Substitutions in a minibinder for the MPN domain of Swol_1642

A methionine at the end of a helix sits among the nonpolar side chains of this site, with arginines and lysines nearby. The target is the MPN domain of UPF0758 protein Swol_1642 from Syntrophomonas wolfei subsp. wolfei. All structures and outcomes here are computed predictions, not experimental measurements.

Target sequence: IIKSPEDVQEAVRELAMEEMRHYDREHFRVLYLDRKGGLITMQDISIGGLHSSIVHPREVFKTAVKKSAASMILVHNHPSGDPTPSQEDIEITRRLIEAGKIMGIEILDHVIIGEINYCSLKARGLI

Starting binder, 64 residues: RMSPEEVDRRAREAYARAARRRPALARVSPERREELLGHGRFALRLLQEDVTDEDLTRFFVNAL

Computed backbone of the complex, before any changes:
């Protein structure tokens, strides 16, 4: 049962690990949340890698506006099994955060899913 | 595509529609109102025809 923003983020990490840890291609997924932290919907923005598939702020924010999301959590997997963020992962995240600041839609975290563990960019102080 | 003036007009009209649905929007401070309008204008510039006036209205309704 989800009771707080922290509970939502933990639930997201657990579900993402369960679902995405064995994907054979990179999936960039966005979870869109309402003002109470409830999940509105989720969407895969890109399949096939971040640097080879441009993650466009337009596509990320289109759903956020159409569904009236207050915040988002970004998730993607590394098929290698290593959740260590690449420089590209950090750069795309910061770019999306900047757009979100301008639109009043907060990006709460970006979670990178490996085979046995994950990396939270927020917890690592990278965002 | 849309001129800055058209973006501003659409945002202000959507805000007015939202305020009829949620009167609290009419009672926010002037500073907060301009902040919210800025959010809407940026959404229009970024998304263009992908966002309808109804989408924008709901965007403002749910901003509080």
């Amino acid at each position: 049962i989800i009771k707080s923003p922290e509970d939502v983020q933990e639930a997201v990490r657990e579900l993402a690990m369960e679902e995405m840890r064995h994907y054979d291609r990179e999936h960039f997924r966005v979870l869109y949340l309402d003002r109470k932290g409830g999940l509105i919907t989720m969407q895969d923005i890109s399949i096939g890698g971040l640097h080879s598939s441009i993650v466009h702020p337009r596509e990320v924010f289109k759903t956020a506006v159409k569904k009236s999301a207050a915040s988002m959590i970004l998730v993607h997997n590394h098929p290698s099994g290593d959740p260590t963020p690449s420089q590209e992962d950090i750069e795309i995240t910061r770019r999306l955060i900047e757009a979100g600041k301008i639109m009043g839609i907060e990006i709460l975290d970006h979670v990178i899913i490996g085979e046995i563990n994950y990396c939270s960019l927020k917890a690592r102080g990278l965002i | 595509r849309m001129s800055p003036e058209e973006v501003d007009r659409r945002a202000r009209e959507a805000y007015a529609r939202a305020a009829r649905r949620r009167p609290a929007l009419a009672r926010v401070s002037p500073e907060r109102r301009e902040e919210l309008l800025g959010h809407g204008r940026f959404a229009l510039r970024l998304l263009q025809e992908d966002v309808t006036d109804e989408d924008l209205t709901r965007f403002f309704v749910n901003a509080l």

The binder meets the target mainly through helices 3 and 4. Each round alters the parent, meaning the best design so far, and is judged against it. Residues belong to the binder unless marked as the target's.

Round 1. What happens to binding with E31A+N62H? E31, in helix 3, has no lasting target contact; N62, in helix 4, hydrogen-bonds to target S68.

Prediction: Binding probably improves, and this becomes the parent. H62 still touches target S68 but trades that hydrogen bond for a backbone one with target R35. A31 makes no steady contact, and neither substitution can be credited alone.

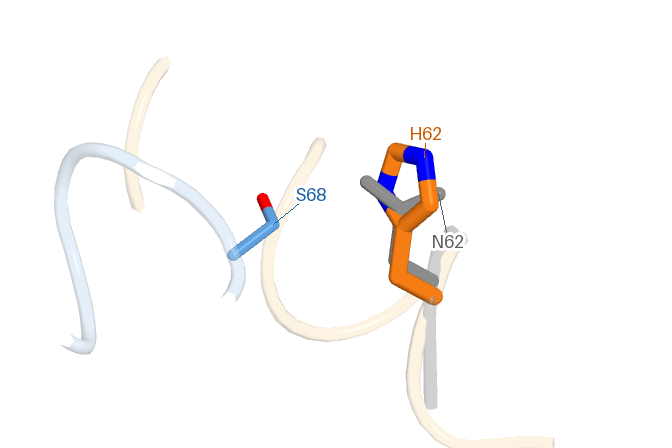
N62H beside target S68, with the old side chain gray, the new one orange and the target's residues blue. The close-ups each come from a single predicted structure, whose polar contacts are dashed; the description keeps to bonds found in a majority of the models.

Round 2. What verdict would you give L47V+A63D? L47, in helix 3, rests against target R58, F61, K62 and V65; A63, in helix 4, has a backbone hydrogen bond with target R35.

Prediction: Very unfavourable; modelled binding falls sharply. V47 loses target F61 and V65, and D63 loses the bond to target R35. Valine may be too short for this nonpolar patch, though the aspartate could also contribute.

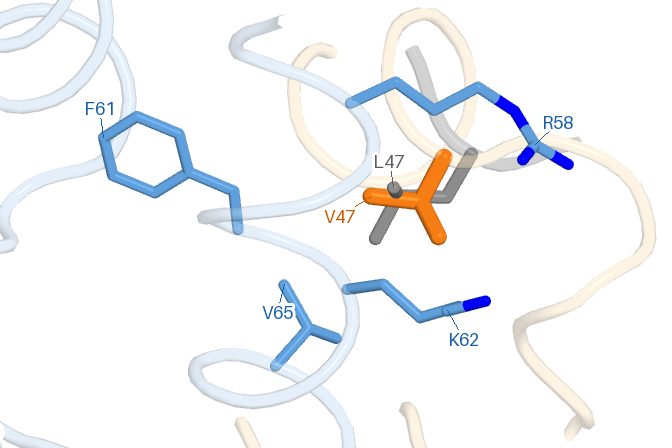
L47V with target R58, F61, K62 and V65.

Round 3. Is H39R+A63L expected to increase affinity? H39, in helix 3, lies against target M103 and G104; A63 bonds to target R35.

Prediction: No; little change is expected, and the parent stays. R39 keeps the histidine's partners. L63 only grazes the target, but L64 gains a backbone hydrogen bond with target R35, perhaps compensating.

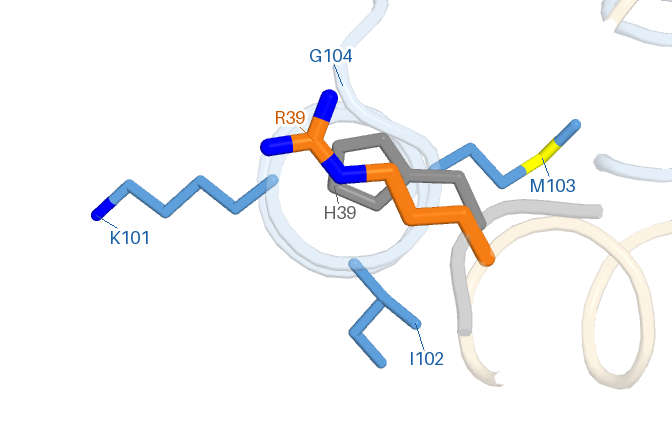
H39R with target K101, I102, M103 and G104.

Round 4. How does binding respond to D50E+F59S? The loop residue D50 forms a salt bridge with target R58 and contacts target K62 and K66; F59, in helix 4, covers target V65 and I105.

Prediction: Binding probably deteriorates greatly. No reliable bound arrangement emerges, so new contacts cannot be read. Replacing a large nonpolar ring with serine is a plausible cause, though not an isolated one.

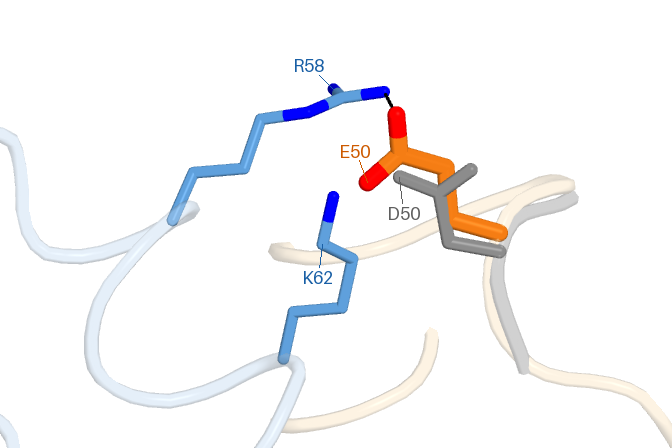
D50E with target R58 and K62.

Round 5. What is your verdict on F42D+F59Y? F42, in helix 3, leans on target I102 and M103, and F59 on target V65 and I105.

Prediction: Unfavourable; computed binding goes down. D42 touches only target I102, while Y59 keeps its partners and hydrogen-bonds to the backbone of target M103. Placing a charge against a nonpolar surface may outweigh that new bond.

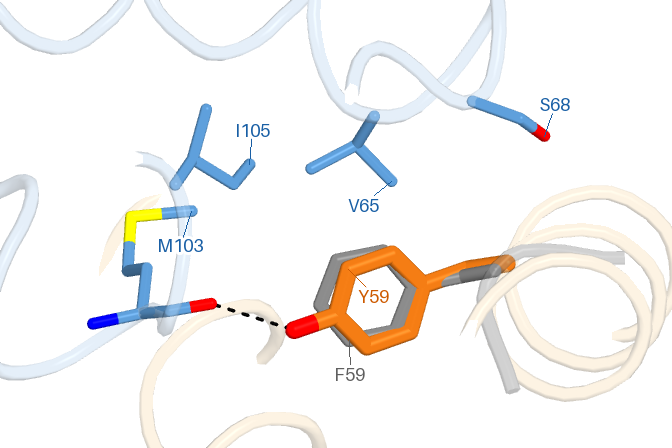
F59Y with target V65, S68, M103 and I105.

Round 6. Should A18G+H62F raise affinity? A18, in helix 1, has no steady target partner; H62 touches target S68 and has a backbone bond with target R35.

Prediction: Yes, an increase is expected, and both substitutions carry forward. F62 retains only target S68, and G18 gains no partner. The contacts do not explain the gain.

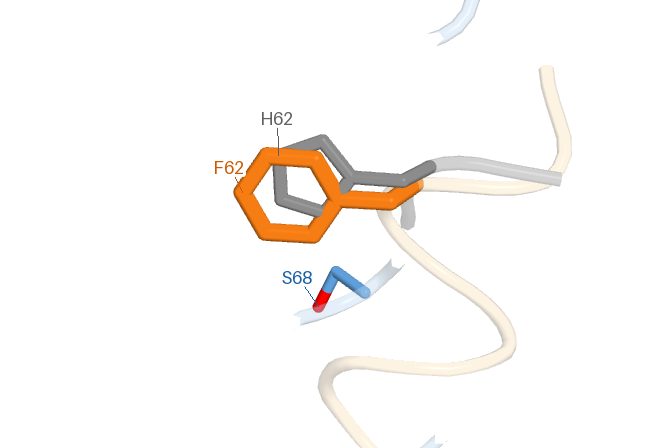
H62F beside target S68.

Round 7. What happens when the binder carries L47V+F62R? L47 contacts target R58, F61, K62 and V65; F62 touches target S68.

Prediction: Binding probably deteriorates greatly. R62 stays against target S68 and D50 gains a salt bridge with target K62, but V47 again loses target F61 and V65. The repeat suggests that leucine's reach matters, although L47V comes with another substitution each time.

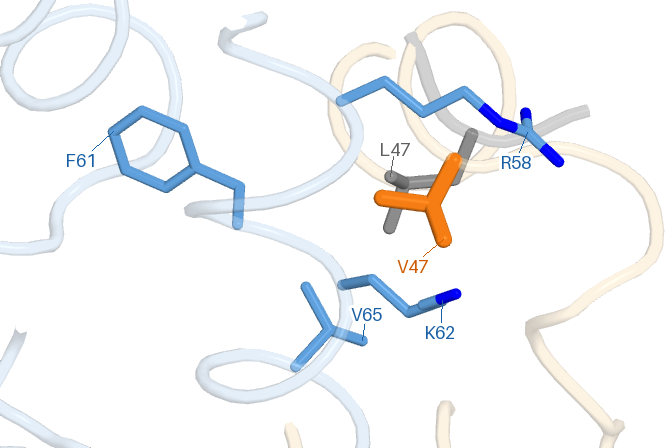
L47V among target R58, F61, K62 and V65.

Round 8. How would you judge D55T+F62L? D55, in helix 4, forms a salt bridge with target K66; F62 rests on target S68.

Prediction: Very unfavourable; modelled binding drops steeply, and the binder cannot be placed with confidence. Uncharged threonine cannot form the salt bridge, a likely cost that is inseparable here from F62L.

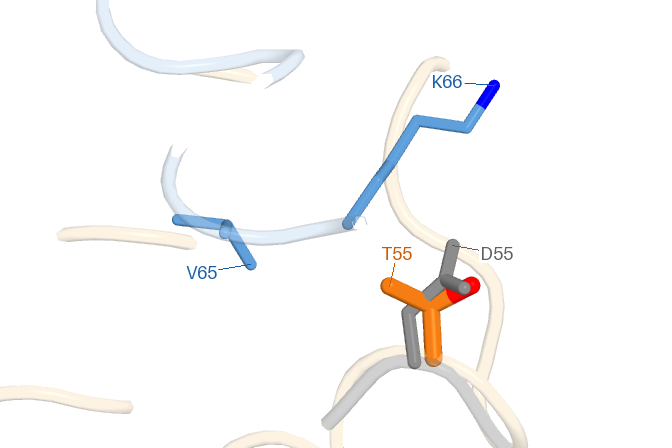
D55T with target V65 and K66.

Round 9. Is H39Y+A63D expected to increase affinity? H39 meets target M103 and G104; A63 has its backbone bond with target R35.

Prediction: No; a large decrease is expected, with no dependable bound structure. Both designs carrying A63D fare badly, hinting that a carboxylate is unwelcome there, but the tyrosine may share responsibility.

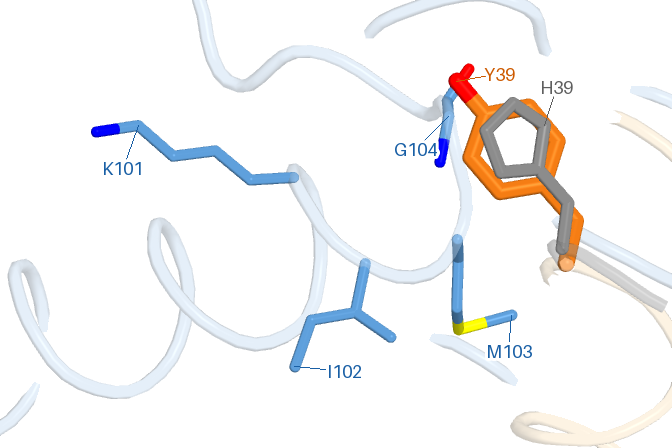
H39Y, laid onto the earlier design's pose, with target K101, I102, M103 and G104.

Round 10. What does L64P do to binding? L64, the binder's C-terminal residue, only brushes target R35 in this parent.

Prediction: Binding probably weakens greatly. P64 skims target R35, A70 and G104, and the binder's R22 now lies near target R35. Proline's constrained backbone may shift the binder and bring these positive charges together.

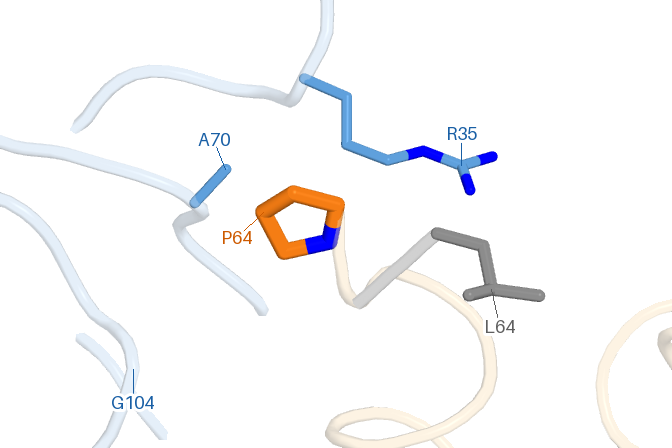
L64P with target R35, A70 and G104, the old binder laid onto the new pose.

Round 11. What verdict would you give R45S? R45 sits in helix 3 without a persistent target contact.

Prediction: Favourable; computed binding goes up, giving a new parent. S45 has no steady partner either, so the contacts offer no explanation. Removing a positive charge may help against a site rich in arginine and lysine.

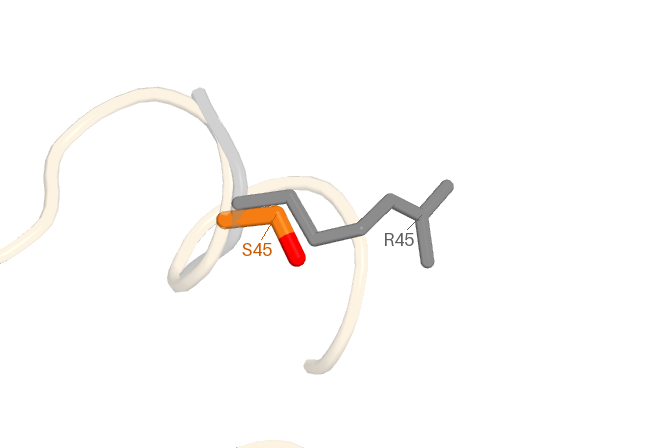
R45S, with no target residue close enough to be drawn.

Round 12. Should H39R+F60H+F62N raise affinity? H39 touches target M103 and G104, and F62 target S68; F60, in helix 4, has no steady target contact.

Prediction: Yes, an increase is expected, and all three carry forward. R39 keeps the same partners, H60 gains none, and N62 hydrogen-bonds to target S68 and makes a backbone bond with target R35. Elsewhere, L46 reaches target P57 but loses a backbone bond with target R58, and D50 nears the like-charged target E59. The asparagine's bonds may help, but no substitution is isolated.

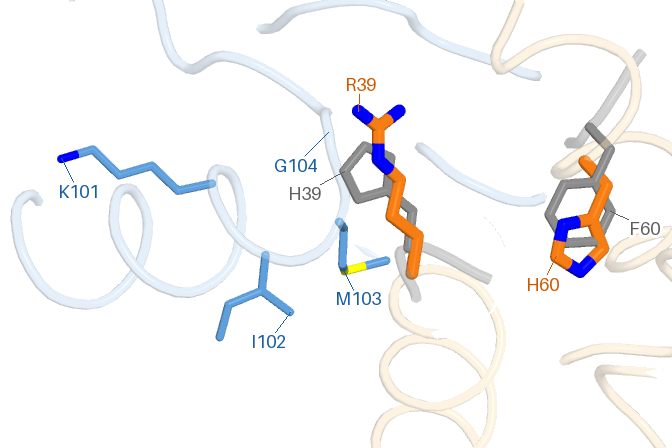
H39R and F60H with target K101, I102, M103 and G104.

Round 13. What happens to binding with R39K+L46I? R39 lies along target M103 and G104; L46, in helix 3, nestles against target P57, R58 and F61.

Prediction: Binding probably deteriorates. K39 gains a hydrogen bond to the backbone of target I102 but leaves target G104. I46 retains only target R58, and L64 loses its backbone bond with target R35. Isoleucine, branching nearer the backbone, may fit less well than leucine.

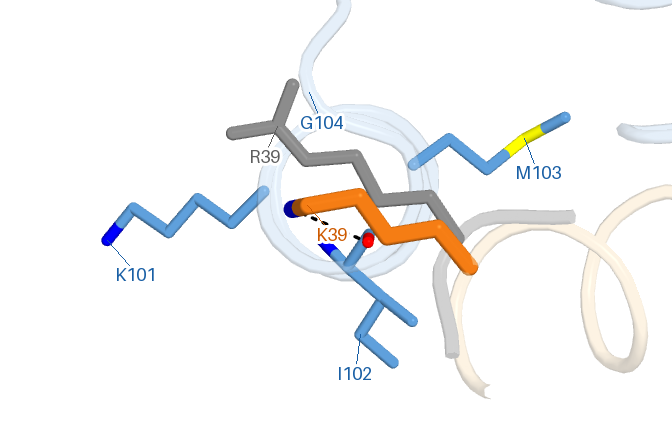
R39K with target K101, I102, M103 and G104.

Round 14. How would you judge F42L+L46Y? F42 now spans target A99, I102 and M103; L46 meets target P57, R58 and F61.

Prediction: Very unfavourable; modelled binding falls sharply. L42 keeps only target I102. Y46 exchanges target F61 for target M103 and hydrogen-bonds to the backbone of target R58. F59 loses target M103, and N62 its bond with target R35, suggesting that the resized side chains unsettle helix 4 too.

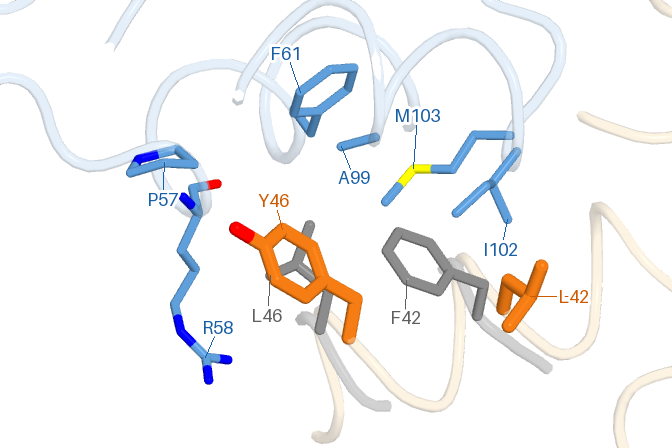
F42L and L46Y with target P57, R58, F61, A99, I102 and M103.

Round 15. Is F42L+R58K expected to increase affinity? F42 covers target A99, I102 and M103; the binder's own R58, in helix 4, hydrogen-bonds to the backbone of target K66.

Prediction: No; a large decrease is expected. L42 misses target A99, and K58 loses the hydrogen bond, merely grazing target S68. L46 leaves target P57, and F59 leaves target M103. Both smaller side chains may loosen the fit.

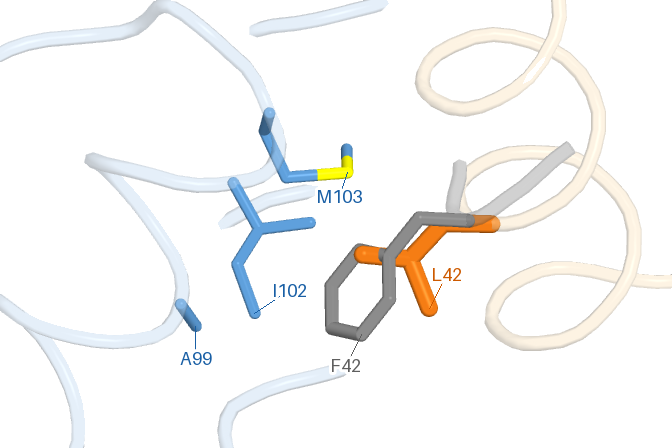
F42L with target A99, I102 and M103.

Round 16. How does binding respond to L64F? In this parent, L64 has a backbone hydrogen bond with target R35.

Prediction: Binding probably deteriorates. F64 holds no lasting target contact. The bulkier ring may draw the chain end away from its bonding position.

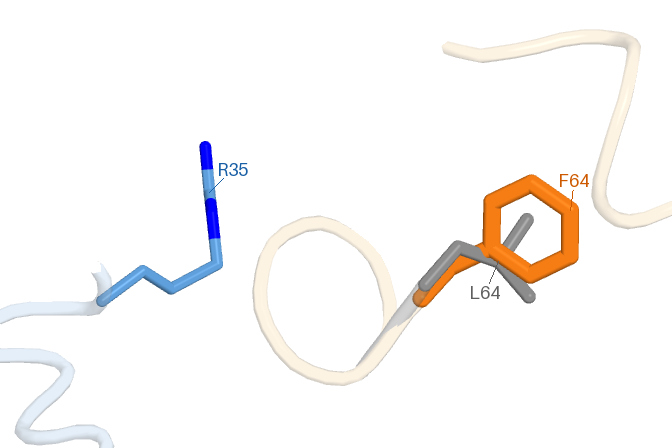
L64F beside target R35.

Round 17. What verdict would you give R39E+D50E? R39 touches target M103 and G104; D50 rests on target K62, has a backbone bond with target K66 and lies near target E59.

Prediction: Very unfavourable; computed binding drops steeply. E50 gains a salt bridge with target K62, but E39 loses target G104, and L64 its bond with target R35. A negative charge at 39 may sit poorly beside the backbone carbonyls ending the target helix, though D50E also appears in round 4's large loss.

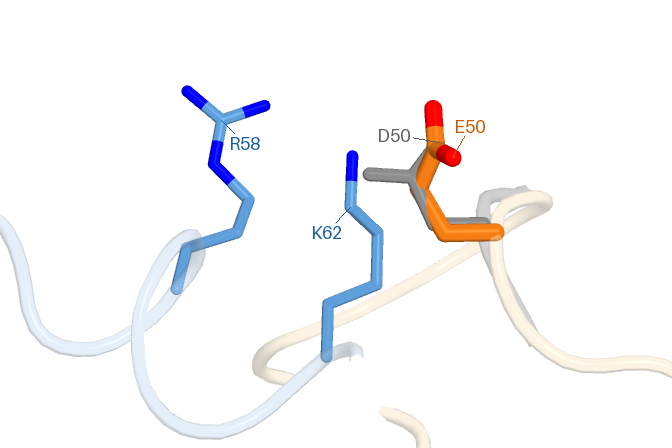
D50E beside target R58 and K62.

The best design comes from round 12 and carries A18G+E31A+H39R+R45S+F60H, with position 62 back at asparagine. It is predicted to bind far better than the start, through a confidently modelled interface.

Final binder: RMSPEEVDRRAREAYARGARRRPALARVSPARREELLGRGRFALSLLQEDVTDEDLTRFHVNAL

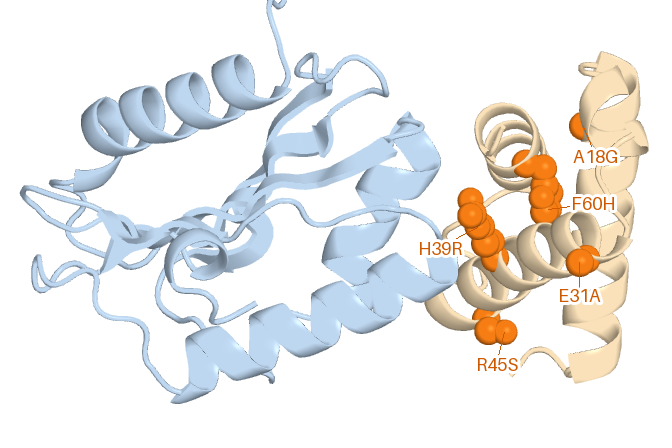
The final complex, target pale blue and binder pale orange, with side chains that differ from the start as orange spheres.

The predictions favour a closely fitted nonpolar centre: phenylalanine at 42 against target A99, I102 and M103, leucines at 46 and 47 around target R58 and F61, and phenylalanine at 59 over target V65 and M103. Around it, they favour aspartates at 50 and 55 near target K62 and K66, arginine at 58 reaching the backbone of target K66, and a small A63 followed by L64, making backbone bonds with target R35. Position 39 accepts histidine or arginine. Asparagine, histidine and phenylalanine at 62, beside target S68, all appear in improved designs, and serine is preferred to arginine at 45.

The predictions disfavour proline or phenylalanine at 64. With less certainty, because these substitutions come in combination, they also argue against shrinking or reshaping the nonpolar centre, removing the charge at 55, lengthening D50, and placing acidic side chains at 39 or 63.